# Reading a binder's interface on cytidine deaminase, one change at a time

The target is a bacterial cytidine deaminase, an enzyme that converts cytidine to uridine. The binder is a small designed protein of 92 residues. Changes are tried on it in turn, each on the best version so far, which we'll call the current lead.

Target, cytidine deaminase (possibly one domain of it): MDDLIKNSDYSEIYKELKALLKNSYAPYSEFNVAAAVETEDNRYFYGVNVENISYSLTMCAERIAIFNAVVNGYKKFKRVFILSTSAKPTPPCGACRQVISEFEGNPDIIMFTGEGKYYEKKNITELLPLKFDF

Binder, starting design: GLMKALVIRGLSDEEIENIVNMNIRDAIVMGFDDGPNILVTFVDDEEIIEDLLEEYGDNVELVEVDESEDPYDVAMRYIEAEEERYEAKKNQ

Structures and outcomes alike are computed: they reflect how good the interface is predicted to be, and no experiment stands behind them.

## The site

The heart of the site is a target strand running from Lys117 to Asn123, rich in both lysine and tyrosine. Around it lie the loop from Asp3 to Asn7, the loop from Ala87 to Pro89, and Thr113.

The binder lays its own strand alongside. The backbones of its Ala27 and Val29 pair with those of the target's Lys121 and Tyr119. Its third helix brings Met76, Ile79 and Glu83 to the target's Tyr118, while Tyr72 sits by Lys88, Pro89 and Thr113. Its acids Asp26, Asp70 and Asp73 form salt bridges with target lysines. The first helix and the loop after the strand complete the contact.

## Around Tyr118 and Tyr119

The first mutant is p.Val29Arg + p.Phe32Trp + p.Glu83Arg. In the starting design, Val29 pairs with the target's Tyr119 and packs against it, Phe32 in the following loop rests on Lys117 and Tyr119, and Glu83 on the third helix hydrogen-bonds to Tyr118. Predicted affinity for the triple mutant goes down sharply, so the starting design remains the current lead. The model finds no dependable placement for any of the three new side chains. Two added positive charges near a lysine-rich strand are a plausible problem, but the changes came together and can't be judged separately.

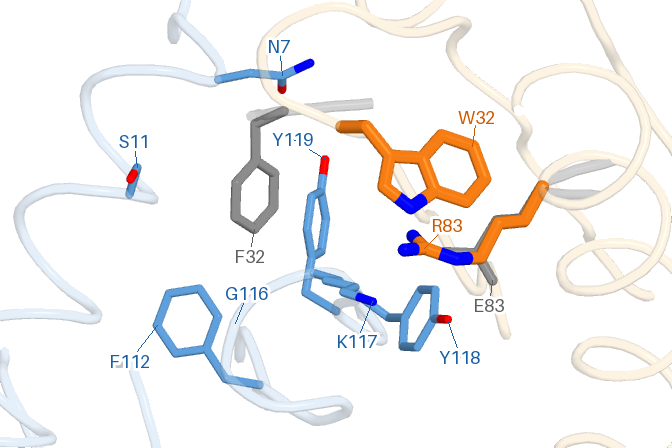
Close-up of p.Phe32Trp and p.Glu83Arg laid onto the earlier design's pose, near the target's Lys117, Tyr118 and Tyr119; old side chains are gray, new ones orange and target residues blue. Only one of the repeated predictions is pictured each time, with dashes for its possible hydrogen bonds; only those that persist from model to model count as bonds in the text.

Next comes p.Met76Tyr, on the third helix, where methionine lies against the target's Tyr118. The predicted annotation for p.Met76Tyr is strongly affinity-reducing, and the lead is unchanged. The tyrosine has no reliable modelled position. A likely reason is size and shape: a bulky, rigid ring replaces a slim, flexible chain.

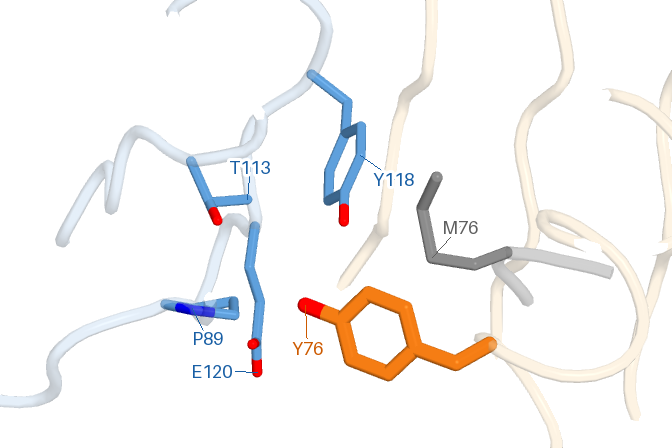
Close-up of p.Met76Tyr with the target's Pro89, Thr113, Tyr118 and Glu120.

The same methionine changes again in p.Arg25Ala + p.Gly31Ala + p.Met76Asp. Arg25, just before the binder's strand, only grazes the target's Glu126, and Gly31, just after it, only grazes Lys117. With these three changes, the overall complex seems much more loosely bound in the model, and the lead stays put. None of the new residues settles into a trustworthy pose. Placing a charged aspartate where an apolar side chain met Tyr118's ring may well hurt, though the other two changes can't be cleared.

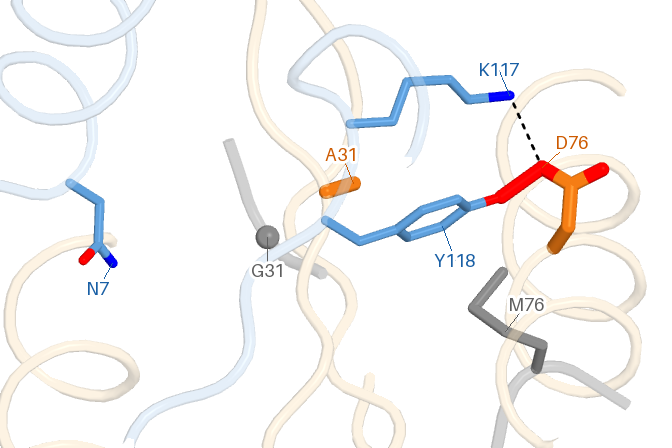
Close-up of p.Gly31Ala and p.Met76Asp with the target's Asn7, Lys117 and Tyr118.

## The strand beside Lys121 and Glu120

Mutant p.Ala27Thr changes a strand residue whose backbone pairs with that of the target's Lys121. Applied to this binder, p.Ala27Thr is predicted to be beneficial for binding the target, and it becomes the current lead. The backbone pairing is kept. Elsewhere, the binder's Glu17 now packs on the target's Lys6, Asn21 on Leu4 and Phe32 on Tyr10. The threonine itself shows no new contact, so the reason is uncertain; a small side chain with some polarity may simply suit this spot.

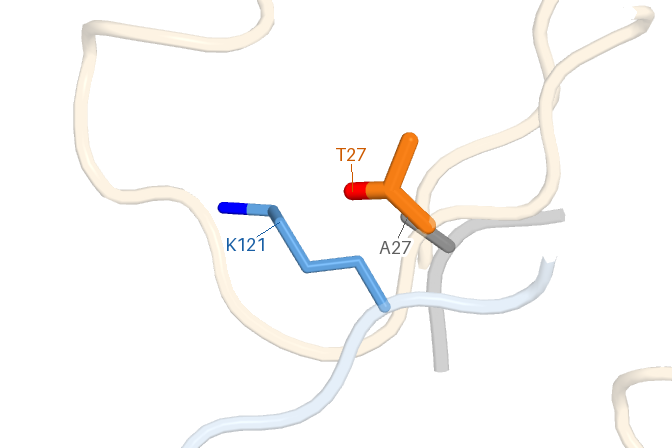
Close-up of p.Ala27Thr with the target's Lys121.

One residue along, p.Ile28Val trims a side chain that packs on the target's Glu120. Predicted affinity for the p.Ile28Val variant goes up by a large margin, and this mutant takes over as the lead, with Thr27 and Val28 both in place. Valine still packs on Glu120. The binder's Asn21 gains a hydrogen bond to the target's Arg79, while Phe32 lets go of Lys117. Perhaps the slightly smaller apolar side chain sits more comfortably here.

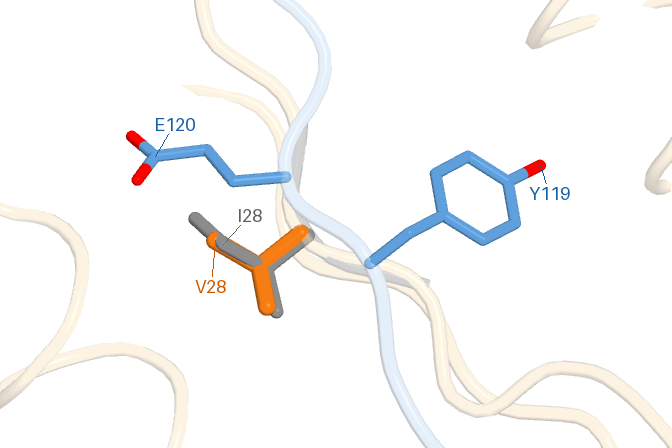
Close-up of p.Ile28Val with the target's Tyr119 and Glu120.

## Positions 32, 29 and 23

In the lead, Phe32 reaches from its loop to the target's Asn7, Tyr10, Phe112 and Tyr119. Mutant p.Phe32Tyr adds a hydroxyl to that ring. The predicted annotation for p.Phe32Tyr is affinity-reducing, and the lead is kept. The tyrosine packs on Lys117 instead, giving up the phenylalanine's other partners. Its added polarity may be a poor match for that largely aromatic pocket, at least with the rest of the binder as it stands.

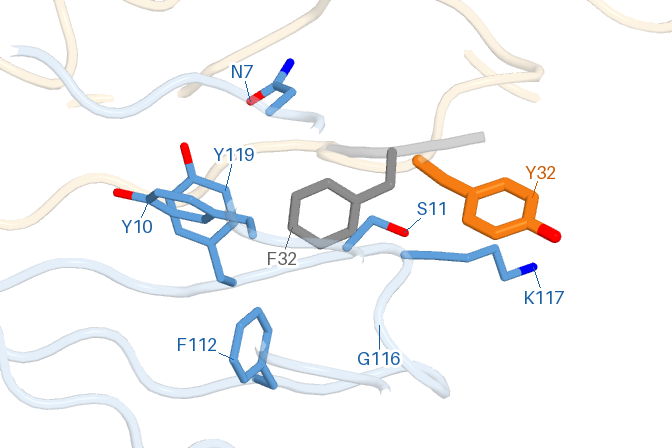
Close-up of p.Phe32Tyr with the target's Asn7, Tyr10, Phe112, Lys117 and Tyr119.

Mutant p.Val29Ile is a subtle one: a single extra carbon on the strand residue that pairs with the target's Tyr119 and packs on it. With p.Val29Ile, the overall complex seems far more loosely bound, by prediction, so the lead doesn't move. Isoleucine keeps both the pairing and the packing, and the listed loss is elsewhere, in the hydrogen bond between the binder's Asn21 and the target's Arg79. The contacts don't fully explain so large a drop, though tight space around position 29 is one possibility.

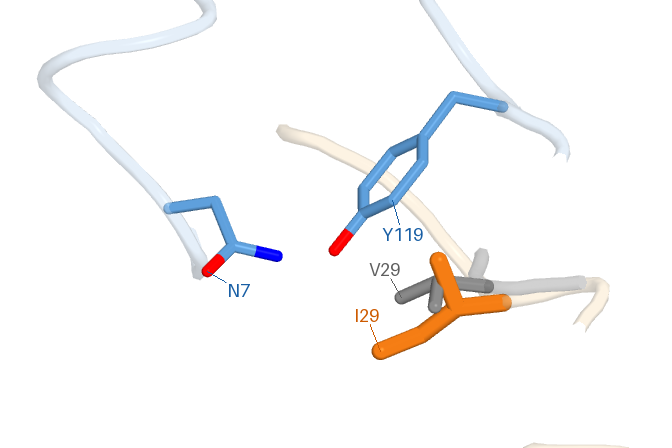
Close-up of p.Val29Ile with the target's Asn7 and Tyr119.

Asn23 lies in the turn between the first helix and the strand, its contact with the target's Lys121 faint at most. Mutant p.Asn23Lys puts a long, positive side chain there. Applied to this binder, p.Asn23Lys is predicted to be neutral for binding the target, and it isn't carried forward. The lysine comes only lightly near the target's Asp108. The backbones of the binder's Met22 and Gly31 pick up hydrogen bonds to Lys121 and Asn7, with no net benefit predicted. A side chain at the margin of the interface probably has little influence either way.

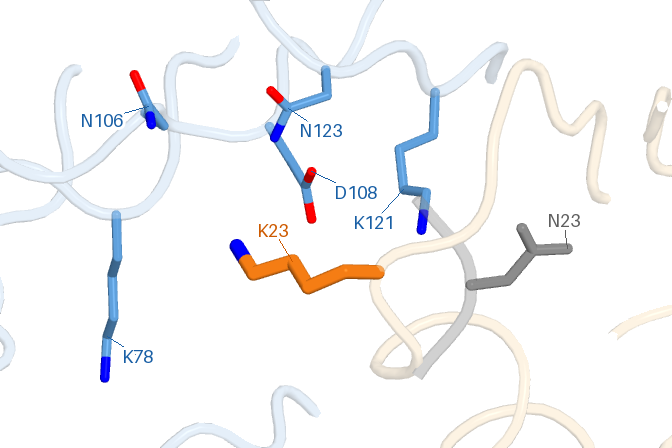
Close-up of p.Asn23Lys with the target's Lys78, Asn106, Asp108, Lys121 and Asn123.

## Back along the strand, and into the loop

Now p.Val28Lys places a positive charge where valine packs on the target's Glu120. Predicted affinity for the p.Val28Lys variant goes down steeply, and Val28 stays in the lead. On paper, lysine and glutamate should attract, yet the model offers no convincing pose for the new side chain. The likely trouble is a long, charged chain in a place held by a compact, apolar one.

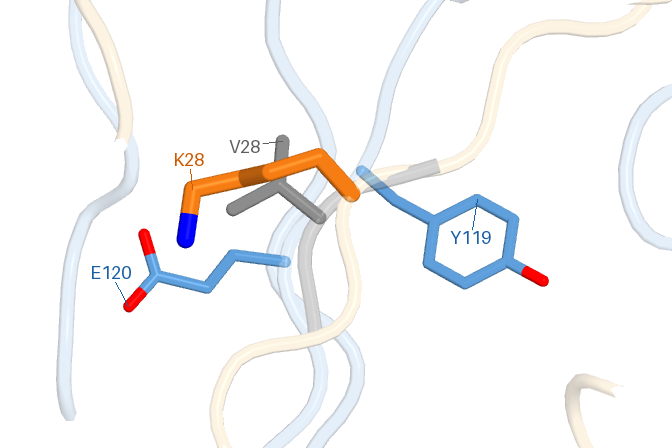
Close-up of p.Val28Lys with the target's Tyr119 and Glu120.

Mutant p.Thr27Ala returns position 27 to its original alanine, this time beside Val28. Thr27's listed contact is the backbone pairing with the target's Lys121. The predicted annotation for p.Thr27Ala is strongly affinity-reducing, so threonine stays. The pairing survives the change, and Phe32 even regains packing on Lys117, but the binder's Asp26 no longer packs on Glu120. This agrees with the earlier comparison at the same position: threonine's extra size and polarity seem to help, even if the contacts don't show exactly how.

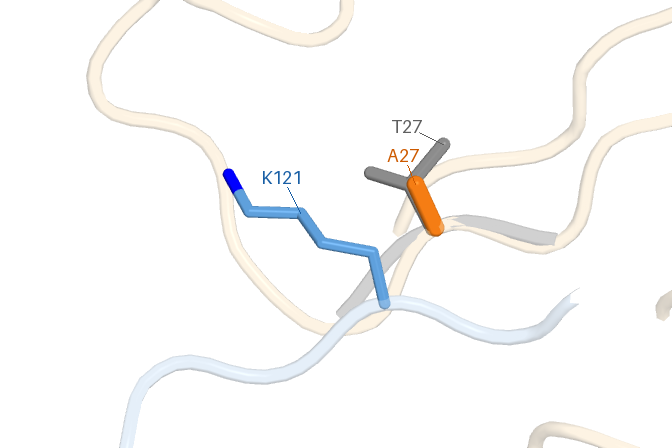
Close-up of p.Thr27Ala with the target's Lys121.

In the loop after the strand, Gly31 passes close to the target's Asn7 and Lys117 without firm contact. Mutant p.Gly31Glu gives it a large acidic side chain. With p.Gly31Glu, the overall complex seems more loosely bound in the prediction, and the lead holds. The glutamate touches Lys117 and Tyr119 only weakly, despite the opposite charge on the lysine, and new packing of the binder's Ile24 on Asn123 doesn't make up for it. Bulk where there was no side chain at all is a reasonable suspect.

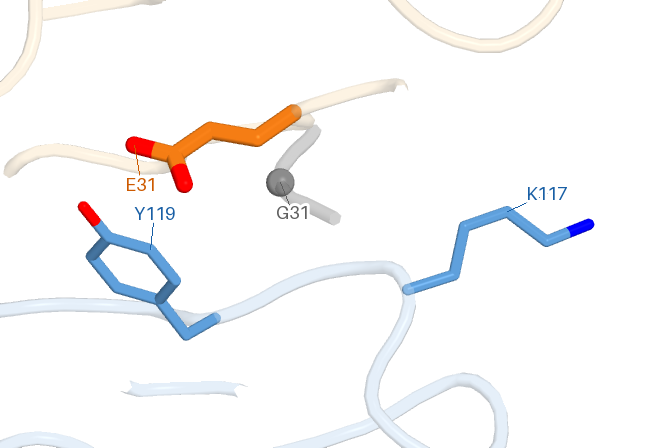
Close-up of p.Gly31Glu with the target's Lys117 and Tyr119.

## The first helix and its surroundings

Asn21, near the end of the first helix, is well connected. Its side chain hydrogen-bonds to the backbone of the target's Ile5 and to Arg79, and it packs on Leu4. Mutant p.Asn21Ile swaps it for an apolar residue of similar size. Applied to this binder, p.Asn21Ile is predicted to be detrimental to binding the target, so asparagine is retained. Only slight contact with Leu4 and Arg79 remains. The simplest reading is that isoleucine's side chain can't hydrogen-bond.

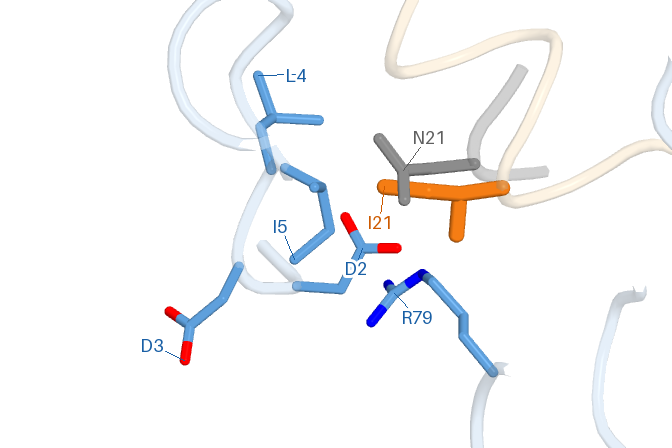
Close-up of p.Asn21Ile with the target's Asp2, Asp3, Leu4, Ile5 and Arg79.

Back on the strand, p.Val29Trp tests a much larger aromatic residue where valine pairs with and packs on the target's Tyr119. Predicted affinity for the p.Val29Trp variant goes down by a wide margin, and the lead is untouched. The tryptophan can't be placed with any assurance. Its bulk is the obvious candidate, in line with what isoleucine did here.

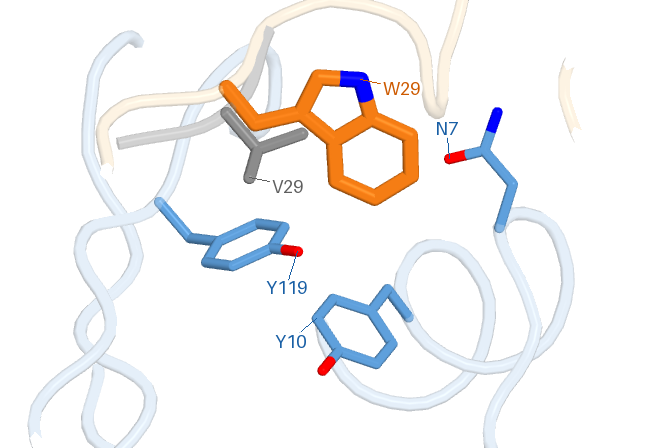
Close-up of p.Val29Trp with the target's Asn7, Tyr10 and Tyr119.

Asp33, in the loop, has no steady partner on the target. Mutant p.Asp33Leu makes it apolar. The predicted annotation for p.Asp33Leu is affinity-reducing, and the lead carries on with aspartate. Leucine does find something to pack on, the target's Gly116, but the salt bridge between the binder's Asp70 and the target's Lys88 disappears. Losing a negative charge opposite a lysine-rich surface may also count.

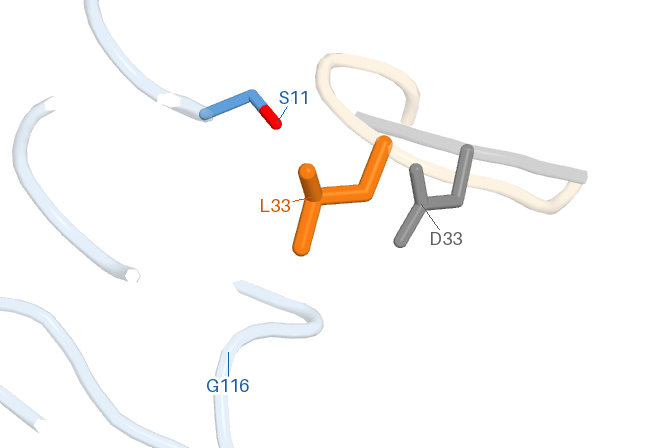
Close-up of p.Asp33Leu with the target's Ser11 and Gly116.

On the first helix, Asp13 only skims the target's Asn7. Mutant p.Asp13Ser removes its charge. With p.Asp13Ser, the overall complex seems more loosely bound, as modelled, and the lead keeps its aspartate. Serine lies loosely near Asp3. Phe32 gains packing on Lys117, while Asn21 loses its hydrogen bond to Arg79. Here too, a negative charge facing a lysine-rich target has gone, which may be part of the cost.

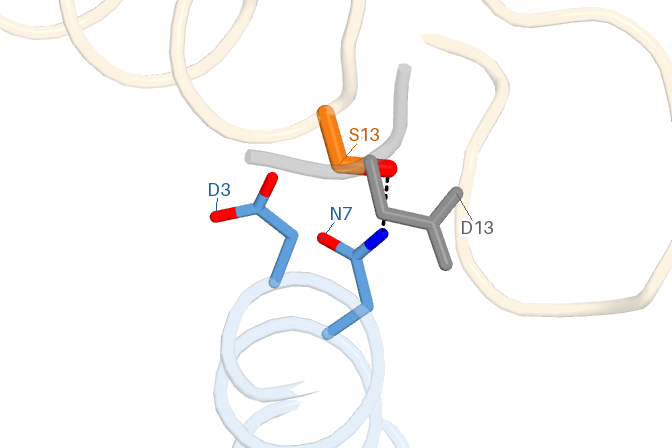
Close-up of p.Asp13Ser with the target's Asp3 and Asn7.

## From the first helix to the third

Val20 packs on the target's Tyr119 and Lys121, and its backbone hydrogen-bonds to Lys121. Mutant p.Val20Tyr puts a large ring in its place. Applied to this binder, p.Val20Tyr is predicted to be highly detrimental to binding the target, so the lead remains as it was. The tyrosine gets no credible pose. It is probably too big for a spot that valine fills.

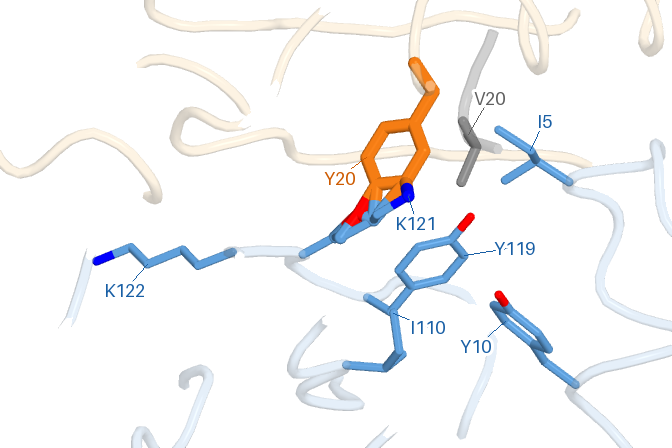
Close-up of p.Val20Tyr with the target's Ile5, Tyr10, Ile110, Tyr119, Lys121 and Lys122.

On the third helix, Tyr72 packs on the target's Pro89, Thr113 and Glu120 and hydrogen-bonds to Thr113. Mutant p.Tyr72Lys replaces the ring with a charged chain. Predicted affinity for the p.Tyr72Lys variant goes down a great deal, and Tyr72 stays. The model can't position the lysine with confidence. It lacks the aromatic surface and adds a positive charge near the target's Lys88, either of which could hurt.

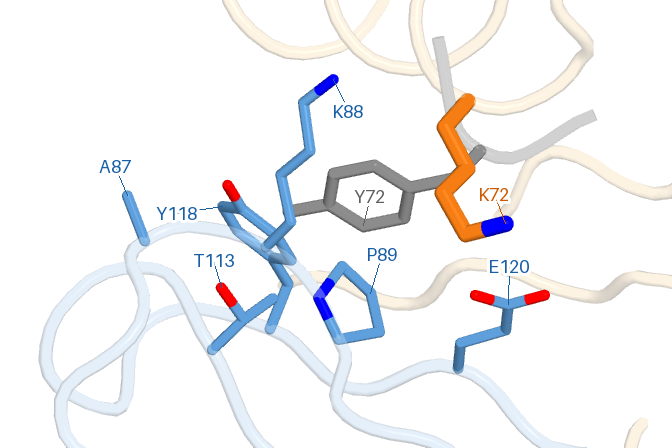
Close-up of p.Tyr72Lys with the target's Ala87, Lys88, Pro89, Thr113, Tyr118 and Glu120.

Position 27 comes up once more in p.Thr27Lys, again where the backbone pairs with the target's Lys121. The predicted annotation for p.Thr27Lys is strongly affinity-reducing, and the lead keeps threonine. The pairing persists, but the new lysine sits close to Lys121. Nearby, Asn21 trades its bond to Arg79 for one to Lys121, Tyr72 packs on Lys88, and Asp26 loses its packing on Glu120. Repulsion between like charges is the likeliest reason.

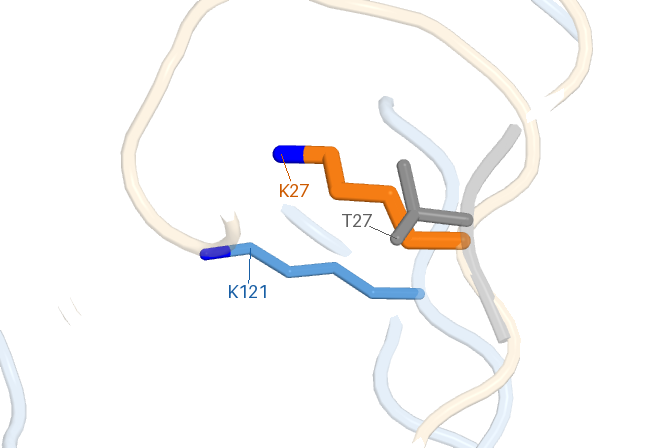
Close-up of p.Thr27Lys with the target's Lys121.

## Turn, strand and loop together

Mutant p.Arg25Asp + p.Met30Ala + p.Phe32Tyr changes three regions at once. In the lead, Arg25 barely meets the target's Lys121 and Glu126, Met30 packs on Tyr118, and Phe32 packs on Asn7, Tyr10, Phe112 and Tyr119. With these changes, the overall complex seems more tightly bound, according to the prediction, and the triple mutant becomes the current lead.

Asp25's backbone now hydrogen-bonds to Lys121, and Ala30 still packs on Tyr118. Tyr32 settles against Asp3, Leu4, Lys117 and Tyr118. Further off, the binder's Asp13 forms a salt bridge with Lys6, and Gly31 pairs with Lys6 through its backbone. Swapping a positive for a negative charge near Lys121 may help, but nothing isolates it. Phe32Tyr alone was unfavorable earlier, so its effect seems to depend on its companions.

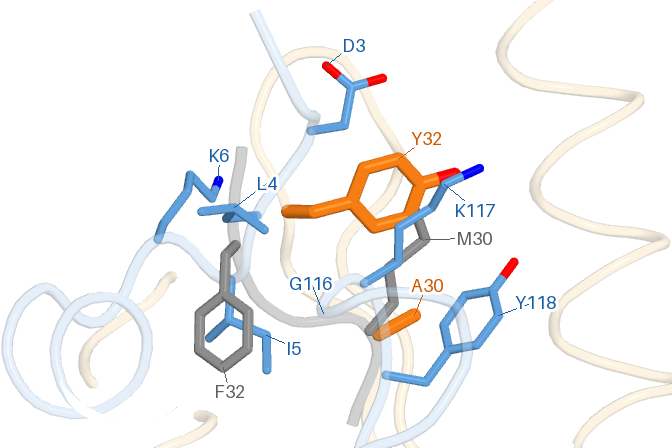
Close-up of p.Phe32Tyr and p.Met30Ala with the target's Asp3, Leu4, Ile5, Lys6, Gly116, Lys117 and Tyr118.

## The best design overall

That triple mutant is the overall best, and it is predicted to be far better than the starting design. It differs by p.Arg25Asp, p.Ala27Thr, p.Ile28Val, p.Met30Ala and p.Phe32Tyr.

Binder, best design: GLMKALVIRGLSDEEIENIVNMNIDDTVVAGYDDGPNILVTFVDDEEIIEDLLEEYGDNVELVEVDESEDPYDVAMRYIEAEEERYEAKKNQ

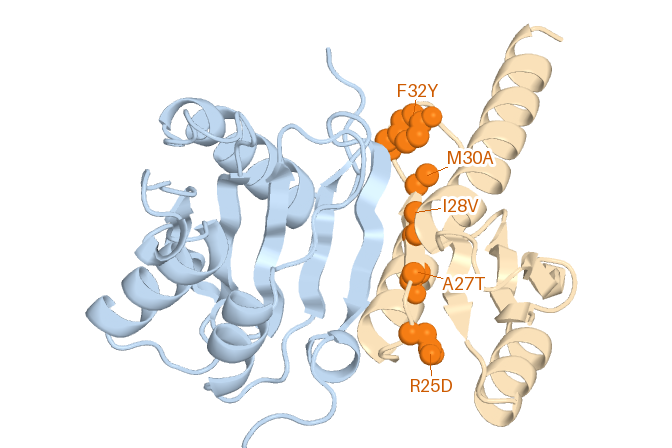
The whole final complex, with the target in pale blue, the binder in pale orange, and the side chains that differ from the start as orange spheres.

## What this target wants from a binder

The predictions favor a strand laid along the target's Lys117–Asn123 strand, with compact side chains. Position 29 wants valine: isoleucine and tryptophan both fare much worse, and arginine fails in a combination. Position 28 also favors valine, over isoleucine and lysine. Position 27 favors threonine, over alanine and lysine, though backbone pairing persists with all three.

On the helices, Val20 should stay small, and Asn21 should keep its hydrogen-bonding side chain. Tyr72 appears to need its aromatic ring. Position 76 seems to want a flexible, apolar residue: tyrosine does badly alone, and aspartate does badly in company.

Acids suit the lysine-rich surroundings, and losing Asp13 or Asp33 is predicted to cost affinity. Placement matters, though, since glutamate at position 31 doesn't help. Asp25 looks promising but untested alone, and Tyr32 is favored only alongside Asp25 and Ala30. What to avoid, then, is extra bulk along the strand, lysine facing Lys121, and the loss of polar or aromatic groups that already have partners.